Fitting a nanobody to a Bacteroidota ECF-type sigma factor sensor

The site on this Bacteroidota sensor of an ECF-type sigma factor mixes greasy helical surfaces with charged side chains and a short loop. A binder has to cover the hydrophobic parts without stranding polar groups away from water. The structures here were modelled, and every verdict on binding is a prediction from those models, not a measurement.

Target: MKPYLILLGLLFLSFGSYAQNTSDAKIRAIKISLITDKMKLNADQATKFWPVYNQYESEMRVIWKAKGALKNERGMTAEEIIDERQKLDERTVSIKAKYKNEFLNIISAAQLNSLYLAESEFKNILINQLKK

Starting nanobody: QVQLVETGGGSVQAGDSLTLSCAASERNFSIIVMGWYRQVPGKEREPVAALFWFTGSTNYADSVEGRFTISRDNAKNTMYLRMSSLKPEDTAVYYCAALAVNSYGDAATYWGQGTQVTVSS

Predicted structure:
Amino acid sequence: MKPYLILLGLLFLSFGSYAQNTSDAKIRAIKISLITDKMKLNADQATKFWPVYNQYESEMRVIWKAKGALKNERGMTAEEIIDERQKLDERTVSIKAKYKNEFLNIISAAQLNSLYLAESEFKNILINQLKK
Amino acid sequence: QVQLVETGGGSVQAGDSLTLSCAASERNFSIIVMGWYRQVPGKEREPVAALFWFTGSTNYADSVEGRFTISRDNAKNTMYLRMSSLKPEDTAVYYCAALAVNSYGDAATYWGQGTQVTVSS
């Protein structure tokens, strides 16, 4: 069992009393900690990477919110939901392609792969916490 | 914004010890990682040591592991780098750095102005 998985879980619980005002920021802070640990950015890369990452996450968050809203959308047929989700998936691919190029101007391909792996690991940590 | 001020630099002889301090001022930020970088003229800044806020975990460059210790005093909002068994190759400008997240979740790296450490043979 990995020590930081336990500690990240405890951190999530420890921030519960603050959650109503800063919950998204605290969740992002945990994600950014994991990313930082995996990527091993040098000084120049660290200065240049985070502003681009912030923009990327901002655009992706719009898509994630729209997908979430689709689950609760009343008055839509199943076909309309499928079509709208496909549009959001197409936009996701477009955003990732755009930012892949911007990231590779700053970091190596190996570092970009580590970013994607860290994001996947973070998602799994979050899912495992919710299964309780 | 996060403002970082380094102190404690100076000139010492090989084998000596020296402790650097970094005082942080914070407003509406969560510190994720604090650490030290160093720069020799004509070279890029290189990482020396890092302290992860949530875990207390530390990482060190291979060249300093076993000789340098990073720590934090939460009451004083100050980070330290205790450098033991100093070598001439440790001569550099040392920079405090912090990765911090604002209330909107935006991350940025903040840098101190640097403090000179010189180690004579």
């Amino acid at each position: 069992m990995k020590p930081y998985l336990i500690l990240l879980g405890l951190l999530f619980l420890s921030f519960g009393s603050y959650a109503q005002n800063t919950s998204d920021a605290k969740i992002r802070a945990i994600k950014i900690s994991l990313i930082t640990d995996k990527m091993k950015l040098n000084a120049d890369q660290a200065t240049k990477f985070w502003p681009v990452y912030n923009q990327y996450e901002s655009e992706m968050r719009v898509i994630w919110k729209a997908k979430g809203a689709l689950k609760n959308e009343r008055g839509m047929t199943a076909e309309e939901i499928i079509d709208e989700r496909q549009k959001l998936d197409e936009r996701t691919v477009s955003i990732k392609a755009k930012y892949k190029n911007e990231f590779l101007n700053i970091i190596s391909a190996a570092q970009l792969n580590s970013l994607y792996l860290a994001e996947s690991e973070f998602k799994n940590i979050l899912i495992n916490q919710l299964k309780k | 914004q996060v403002q970082l001020v380094e102190t404690g630099g100076g000139s010492v002889q090989a084998g000596d010890s020296l402790t650097l301090s970094c005082a942080a001022s914070e407003r509406n930020f969560s510190i994720i990682v604090m650490g030290w970088y160093r720069q020799v003229p004509g070279k890029e800044r290189e990482p020396v040591a890092a302290l992860f806020w949530f875990t207390g975990s530390t990482n060190y460059a291979d060249s300093v592991e076993g000789r340098f210790t990073i720590s934090r005093d939460n009451a004083k909002n100050t980070m330290y780098l205790r450098m033991s068994s100093l070598k001439p190759e440790d001569t550099a400008v040392y920079y405090c750095a912090a990765l911090a997240v604002n209330s909107y979740g935006d991350a940025a790296t903040y840098w101190g102005q640097g403090t000179q450490v010189t180690v004579s043979s």

Numbering runs sequentially along each chain rather than by an antibody scheme. All edits were to the binder.

The first step combined p.Ile32Trp, p.Phe52Tyr and p.Asp106Leu. In CDR1, Ile32 had touched target Ala29 and Ser33; in CDR2, Phe52 had met target Asp37; in CDR3, Asp106 had rested on target Asn54. Predicted affinity was lower than for the starting design. No reliable pose emerged, so crowding by tryptophan was only a possibility.

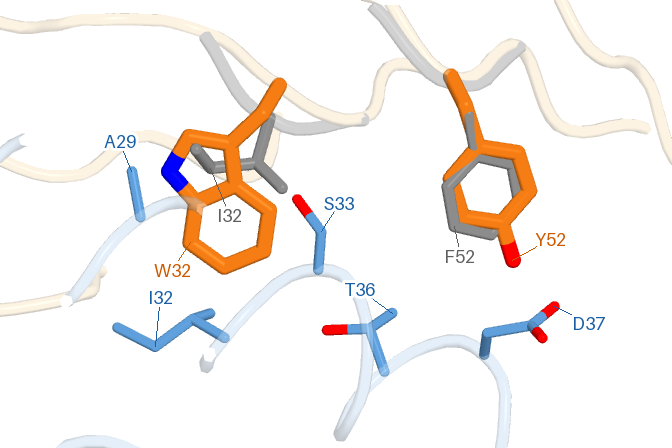
Edits p.Phe52Tyr and p.Ile32Trp on the earlier pose near target Ala29, Ser33 and Asp37, with old side chains gray, new ones orange and target residues blue. Dashes in these pictures mark polar contacts in a single prediction; the text follows the consensus of the predictions, so the two can differ.

Next came p.Val33Tyr, p.Val101Leu and p.Ala107Val. Val33 had grazed target Thr36, Val101 had touched target Ala29, and Ala107 had lain against target Ile32 and Trp50, its backbone hydrogen-bonded to Asn54. Predicted affinity stayed about level, and the edits were dropped. Tyr33 packed against target Thr36, Leu101 moved to target Arg28, and Val107 kept alanine's contacts. The extra bulk seemed tolerated but unrewarded.

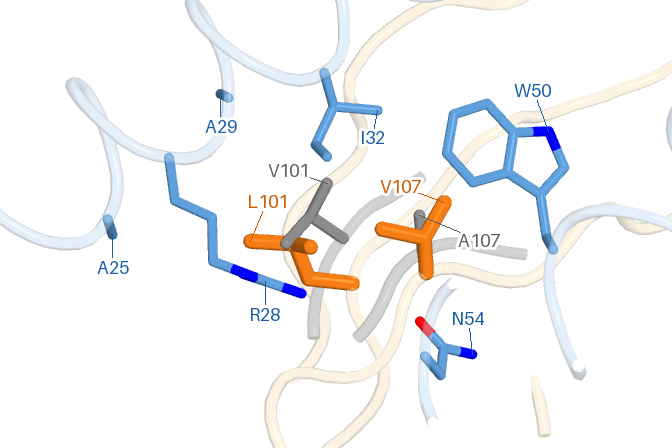
Edits p.Ala107Val and p.Val101Leu near target Arg28, Ala29, Ile32 and Trp50.

The third step paired p.Ile32Phe, beside target Ala29 and Ser33, with p.Ala107Pro, where alanine had contacted target Ile32, Trp50 and Asn54. The pair was predicted to destabilize the complex. Proline lacks a backbone NH and phenylalanine needs more room, but without a trustworthy pose neither could be blamed.

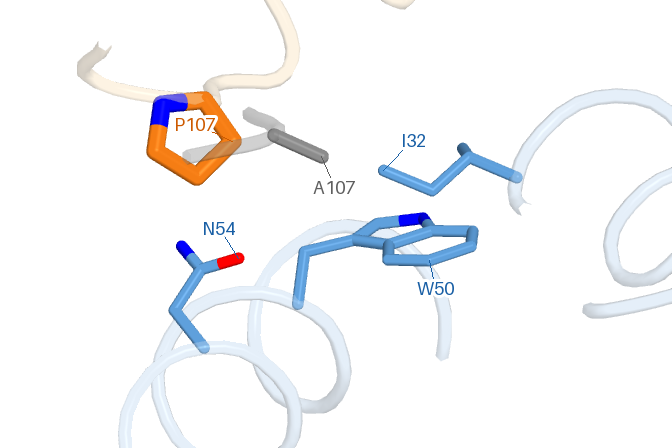
Edit p.Ala107Pro on the earlier pose, near target Ile32, Trp50 and Asn54.

In step four, p.Ile32Trp and p.Val101Leu enlarged two residues touching target Ala29, while p.Gly105Tyr replaced a glycine whose backbone hydrogen-bonded to target Arg28. Predicted affinity decreased, and the binder's placement was uncertain. Three larger side chains may have been too much along one helix.

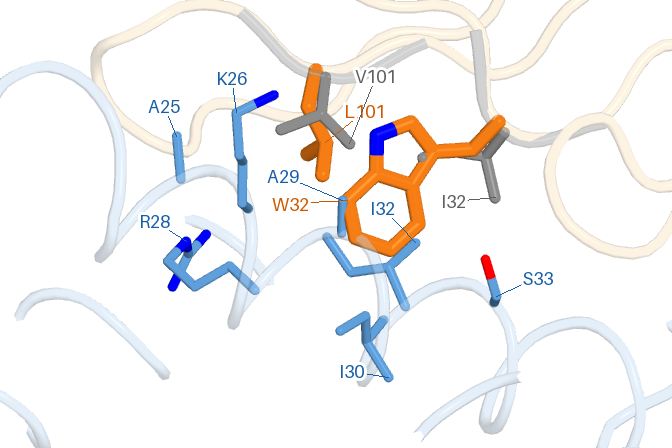
Edits p.Ile32Trp and p.Val101Leu on the earlier pose, near target Arg28, Ala29 and Ser33.

Step five joined p.Ile32Phe and p.Phe52Tyr, at positions facing target Ala29 and Ser33, and target Asp37, respectively. The variant had lower predicted affinity than the running best. Its pose was too doubtful for contacts to explain why.

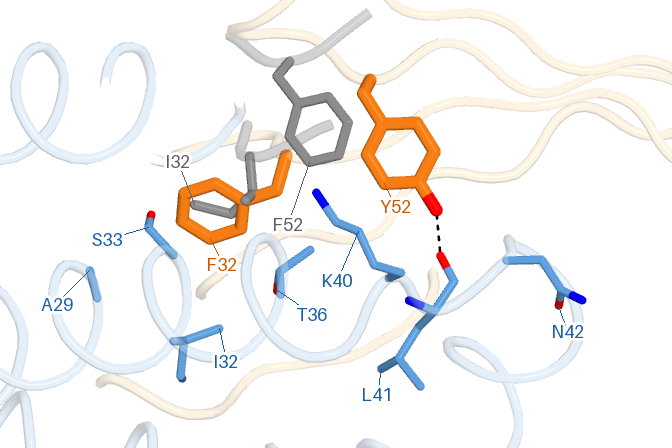
Edits p.Ile32Phe and p.Phe52Tyr near target Ala29, Ser33, Thr36 and Lys40.

Step six coupled p.Ile32Phe, again beside target Ala29 and Ser33, with p.Phe54Leu, removing a CDR2 ring that had leaned on target Leu11. Predicted affinity decreased, with no dependable pose. Every loss so far had included an aromatic at binder position 32, suggesting a poor fit in these combinations, though that edit was never made alone.

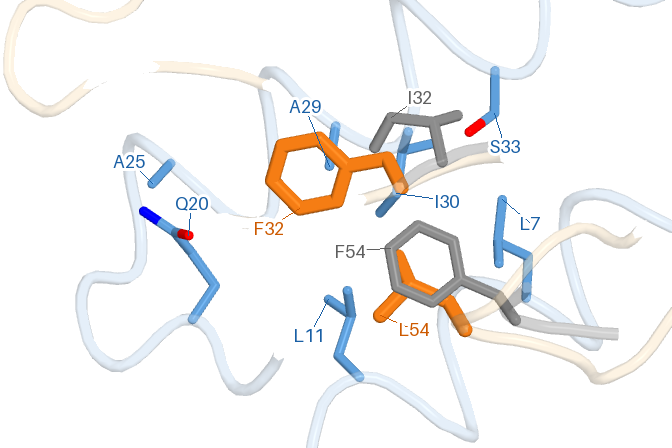
Edits p.Phe54Leu and p.Ile32Phe near target Leu7, Leu11, Ala29 and Ser33.

The seventh step brought together p.Val33Ser, p.Phe52Tyr and p.Ala107Pro. The old residues had, in turn, brushed target Thr36, packed against Asp37, and contacted Ile32, Trp50 and Asn54. Predicted affinity was far higher, and this became the running best.

The binder shifted. Tyr52 lay against target Thr36, Asp37 and Lys40 and hydrogen-bonded to the backbone of Lys40 and Leu41. Ser33 of the binder still only skimmed target Thr36, while Pro107 kept the hydrophobic contacts but lost the Asn54 bond. Binder Ile32 traded target Ala29 for Thr36. In the framework, Tyr37 gained contact with target Asn42 and a bond to the Ala43 backbone, and Trp111 lost its bond to target Thr47. The Tyr52 hydroxyl plausibly anchored the new pose on the target loop. Yet Tyr52 and Pro107 had each appeared in losing variants, alongside an aromatic at 32, so the gain belonged to the combination.

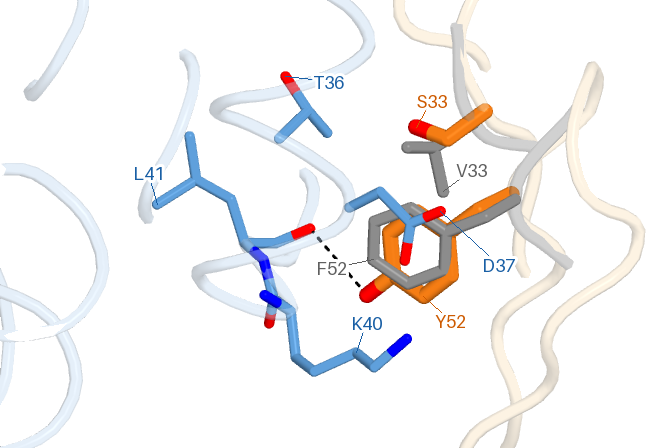
Edits p.Phe52Tyr and p.Val33Ser near target Thr36, Asp37, Lys40 and Leu41, with the old binder laid onto the new pose.

On that background, p.Ser57Asp replaced a CDR2 serine hydrogen-bonded to target Asp37, and p.Tyr104Arg a CDR3 tyrosine at the fringe of target Ala25. Predicted affinity was essentially unchanged, and neither edit was kept. Asp57 formed a salt bridge with target Lys40 but sat near the like charge of Asp37, so attraction and repulsion may have cancelled. Arg104 remained peripheral.

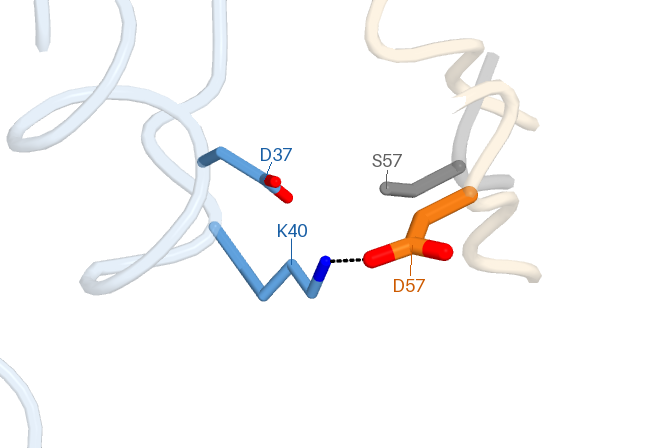
Edit p.Ser57Asp beside target Asp37 and Lys40.

Step nine made p.Thr55Val, p.Ser57Thr and p.Tyr104Lys. Both Thr55 and Ser57 had hydrogen-bonded to target Asp37, while Tyr104 had scarcely reached target Ala25. The edits were predicted neither to stabilize nor to destabilize the complex appreciably, and were set aside. Val55 packed on target Asp37 and bonded to it through the backbone, Thr57 preserved serine's bond, and Lys104 stayed marginal. Elsewhere, Phe54 gained target Leu34 and Thr109 lost its bond to target Thr47. Keeping Asp37 paired probably cushioned the changes.

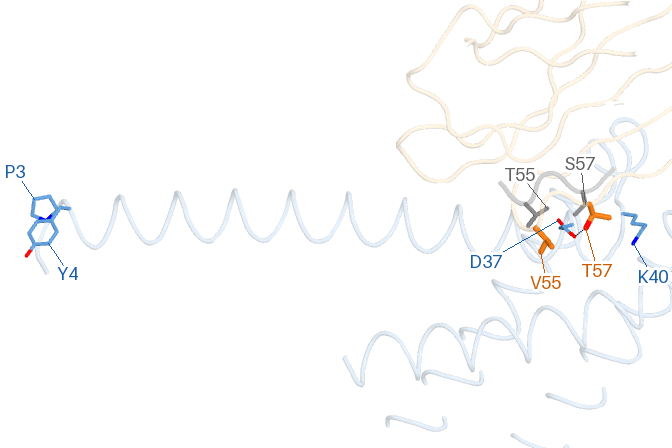
Edits p.Thr55Val and p.Ser57Thr near target Asp37 and Lys40.

The tenth step applied p.Tyr52Leu, p.Phe54Leu and p.Thr109Val. Tyr52 had held the target's Lys40 and Leu41 backbone, Phe54 had touched target Tyr4, and Thr109 in CDR3 had packed against target Ala43 and bonded to Thr47. Predicted affinity decreased sharply. In a shifted pose, Leu52 touched only target Thr36 and Asp37, Leu54 met target Ile30, and Val109 met target Ala46 and Thr47. Binder Ile32 returned to target Ala29 and Pro107 reached target Asn54, while binder Tyr37 let go of target Asn42 and its Ala43 bond. This partial return to the starting arrangement was consistent with losing the tyrosine anchor.

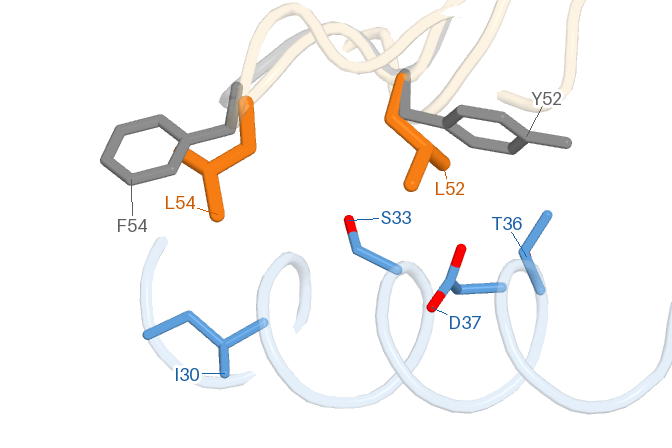
Edits p.Tyr52Leu and p.Phe54Leu near target Ile30, Thr36 and Asp37, with the old binder laid onto the new pose.

Step eleven comprised p.Tyr52Phe, p.Val101Asp and p.Tyr104Asp. Tyr52 had bonded to the target loop, Val101 had touched target Ala29 and Ile32, and Tyr104 had grazed target Ala25. Predicted affinity was much lower, and no convincing pose was found. Losing the hydroxyl and putting a charge against a hydrophobic patch were both plausible costs.

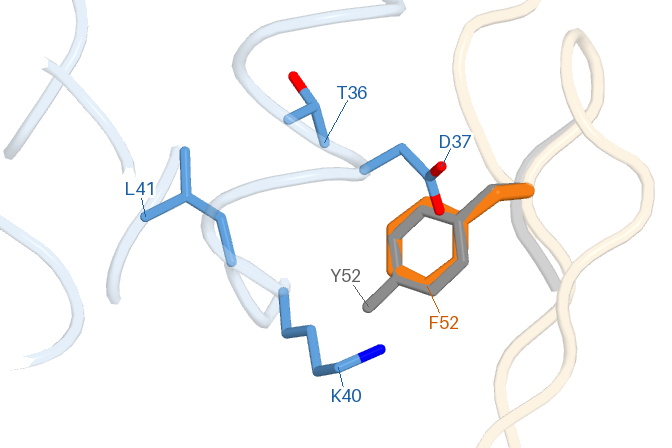
Edit p.Tyr52Phe near target Thr36, Asp37, Lys40 and Leu41.

In step twelve, p.Tyr52Asn changed the same loop contact, p.Leu99Phe a CDR3 residue against target Thr36 and Trp50, and p.Gly105Asn the glycine bonded to target Arg28. Together they were predicted to destabilize the complex severely. The pose was unresolved; asparagine may be too short to replace tyrosine, though either CDR3 edit could also have hurt.

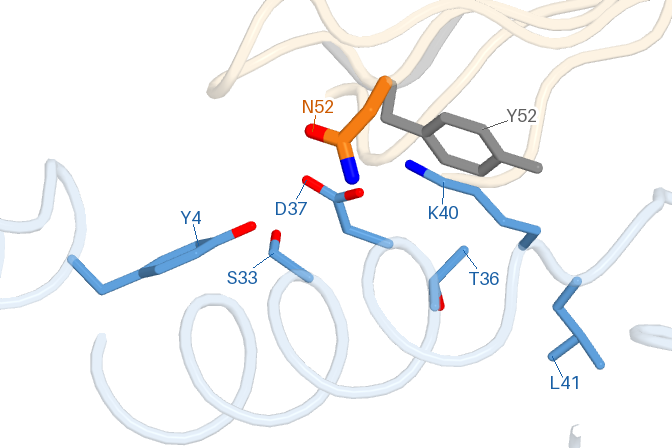
Edit p.Tyr52Asn on the earlier pose, near target Thr36, Asp37, Lys40 and Leu41.

Step thirteen introduced p.Ile32Phe and p.Thr109Ser. Binder Ile32 had packed against target Ile32, Ser33 and Thr36, and Thr109 had touched target Ala43 and bonded to Thr47. Predicted affinity increased, making this the running best. Phe32 covered the same three residues, and Ser109 bonded to the target Ala43 backbone. Phe54 gained target Leu34 and Asp37, and Thr55 added a backbone bond to Asp37, while Leu99 lost target Thr36 and Val101 lost target Ile32. The pose adopted in step seven may have made room for a ring that had accompanied losses earlier, although the two edits were not separated.

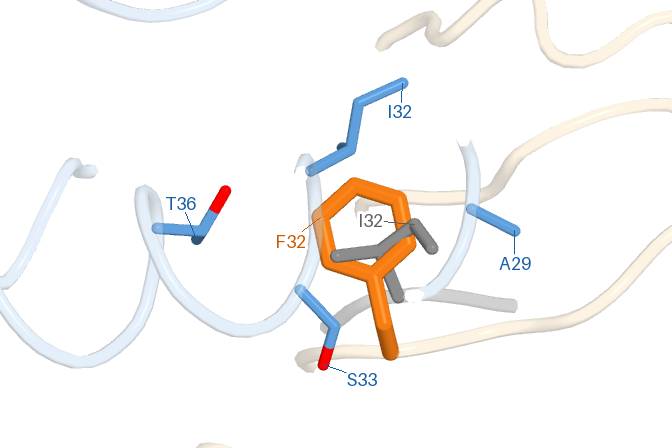
Edit p.Ile32Phe near target Ala29, Ile32, Ser33 and Thr36.

Then came p.Phe32Gly, p.Phe54Arg and p.Pro107Ile. Phe32 had covered target Ile32, Ser33 and Thr36; Phe54, target Ser33, Leu34 and Asp37; and Pro107, target Ile32 and Trp50. Predicted affinity was far lower, with no credible pose. Removing both aromatics probably stripped packing from the helix, and the isoleucine's part was unclear.

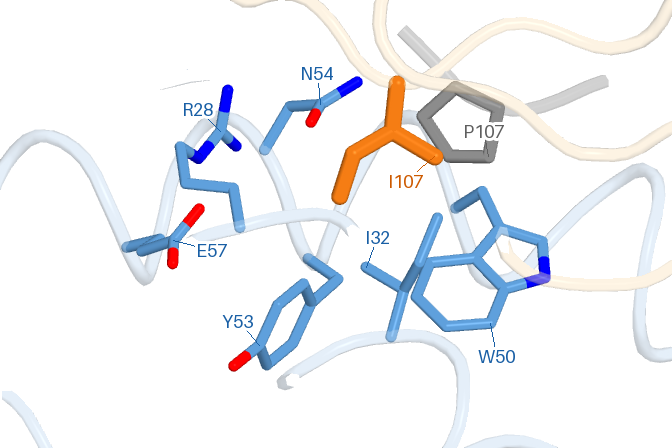
Edit p.Pro107Ile near target Ile32, Trp50 and Asn54.

Step fifteen tested p.Tyr52His, p.Val101Thr and p.Ser109Arg, whose predecessors had contacted the target's Lys40 and Leu41 backbone, Ala29, and Ala43 backbone, respectively. A large decrease in predicted affinity followed, and the binder could not be placed with confidence. Histidine may not match tyrosine's reach, but a polar residue at 101 or a bulky one at 109 could also have contributed.

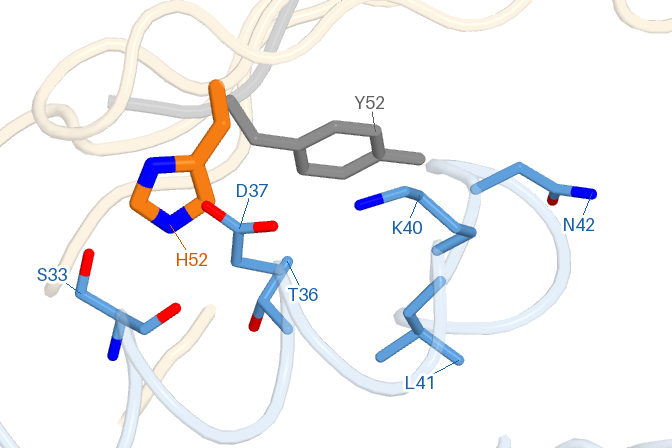
Edit p.Tyr52His on the earlier pose, near target Thr36, Asp37, Lys40 and Leu41.

The overall best came from step thirteen and carried p.Ile32Phe, p.Val33Ser, p.Phe52Tyr, p.Ala107Pro and p.Thr109Ser. Its interface was modelled with confidence, and its predicted affinity was far higher than at the start.

Final nanobody: QVQLVETGGGSVQAGDSLTLSCAASERNFSIFSMGWYRQVPGKEREPVAALYWFTGSTNYADSVEGRFTISRDNAKNTMYLRMSSLKPEDTAVYYCAALAVNSYGDPASYWGQGTQVTVSS

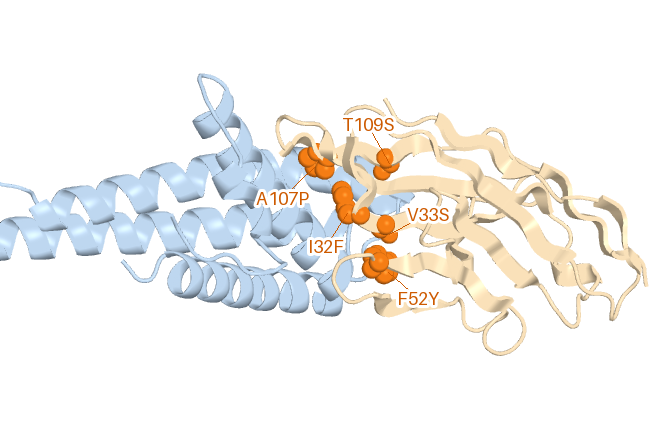
The final complex, with the target pale blue, the binder pale orange and side chains that differ from the start as orange spheres.

For this target, the predictions favor a binder that packs along the helix and hydrogen-bonds to the loop that follows it. Tyrosine at binder position 52 is the strongest candidate anchor, reaching the backbone of target Lys40 and Leu41. Every variant replacing it lost heavily, though always with other edits. In that pose, the models favor phenylalanines at 32 and 54 over the helix, proline at 107 against target Ile32 and Trp50, and a hydrophobic residue at 101 beside target Ala29.

Small hydrogen-bonding residues at binder positions 55, 57 and 109 suit target Asp37 and the Ala43 backbone, and the Gly105 backbone holds target Arg28. The framework contributes too, with Tyr37 and Trp111 at target Ala43 and Arg45 forming a salt bridge with target Asp44. Positive charge at 104 and an acid at 57 brought no predicted benefit. The predictions argue against removing the Tyr52 hydroxyl, stripping or charging the hydrophobic contacts, and enlarging position 32 without the accompanying edits that reset the pose.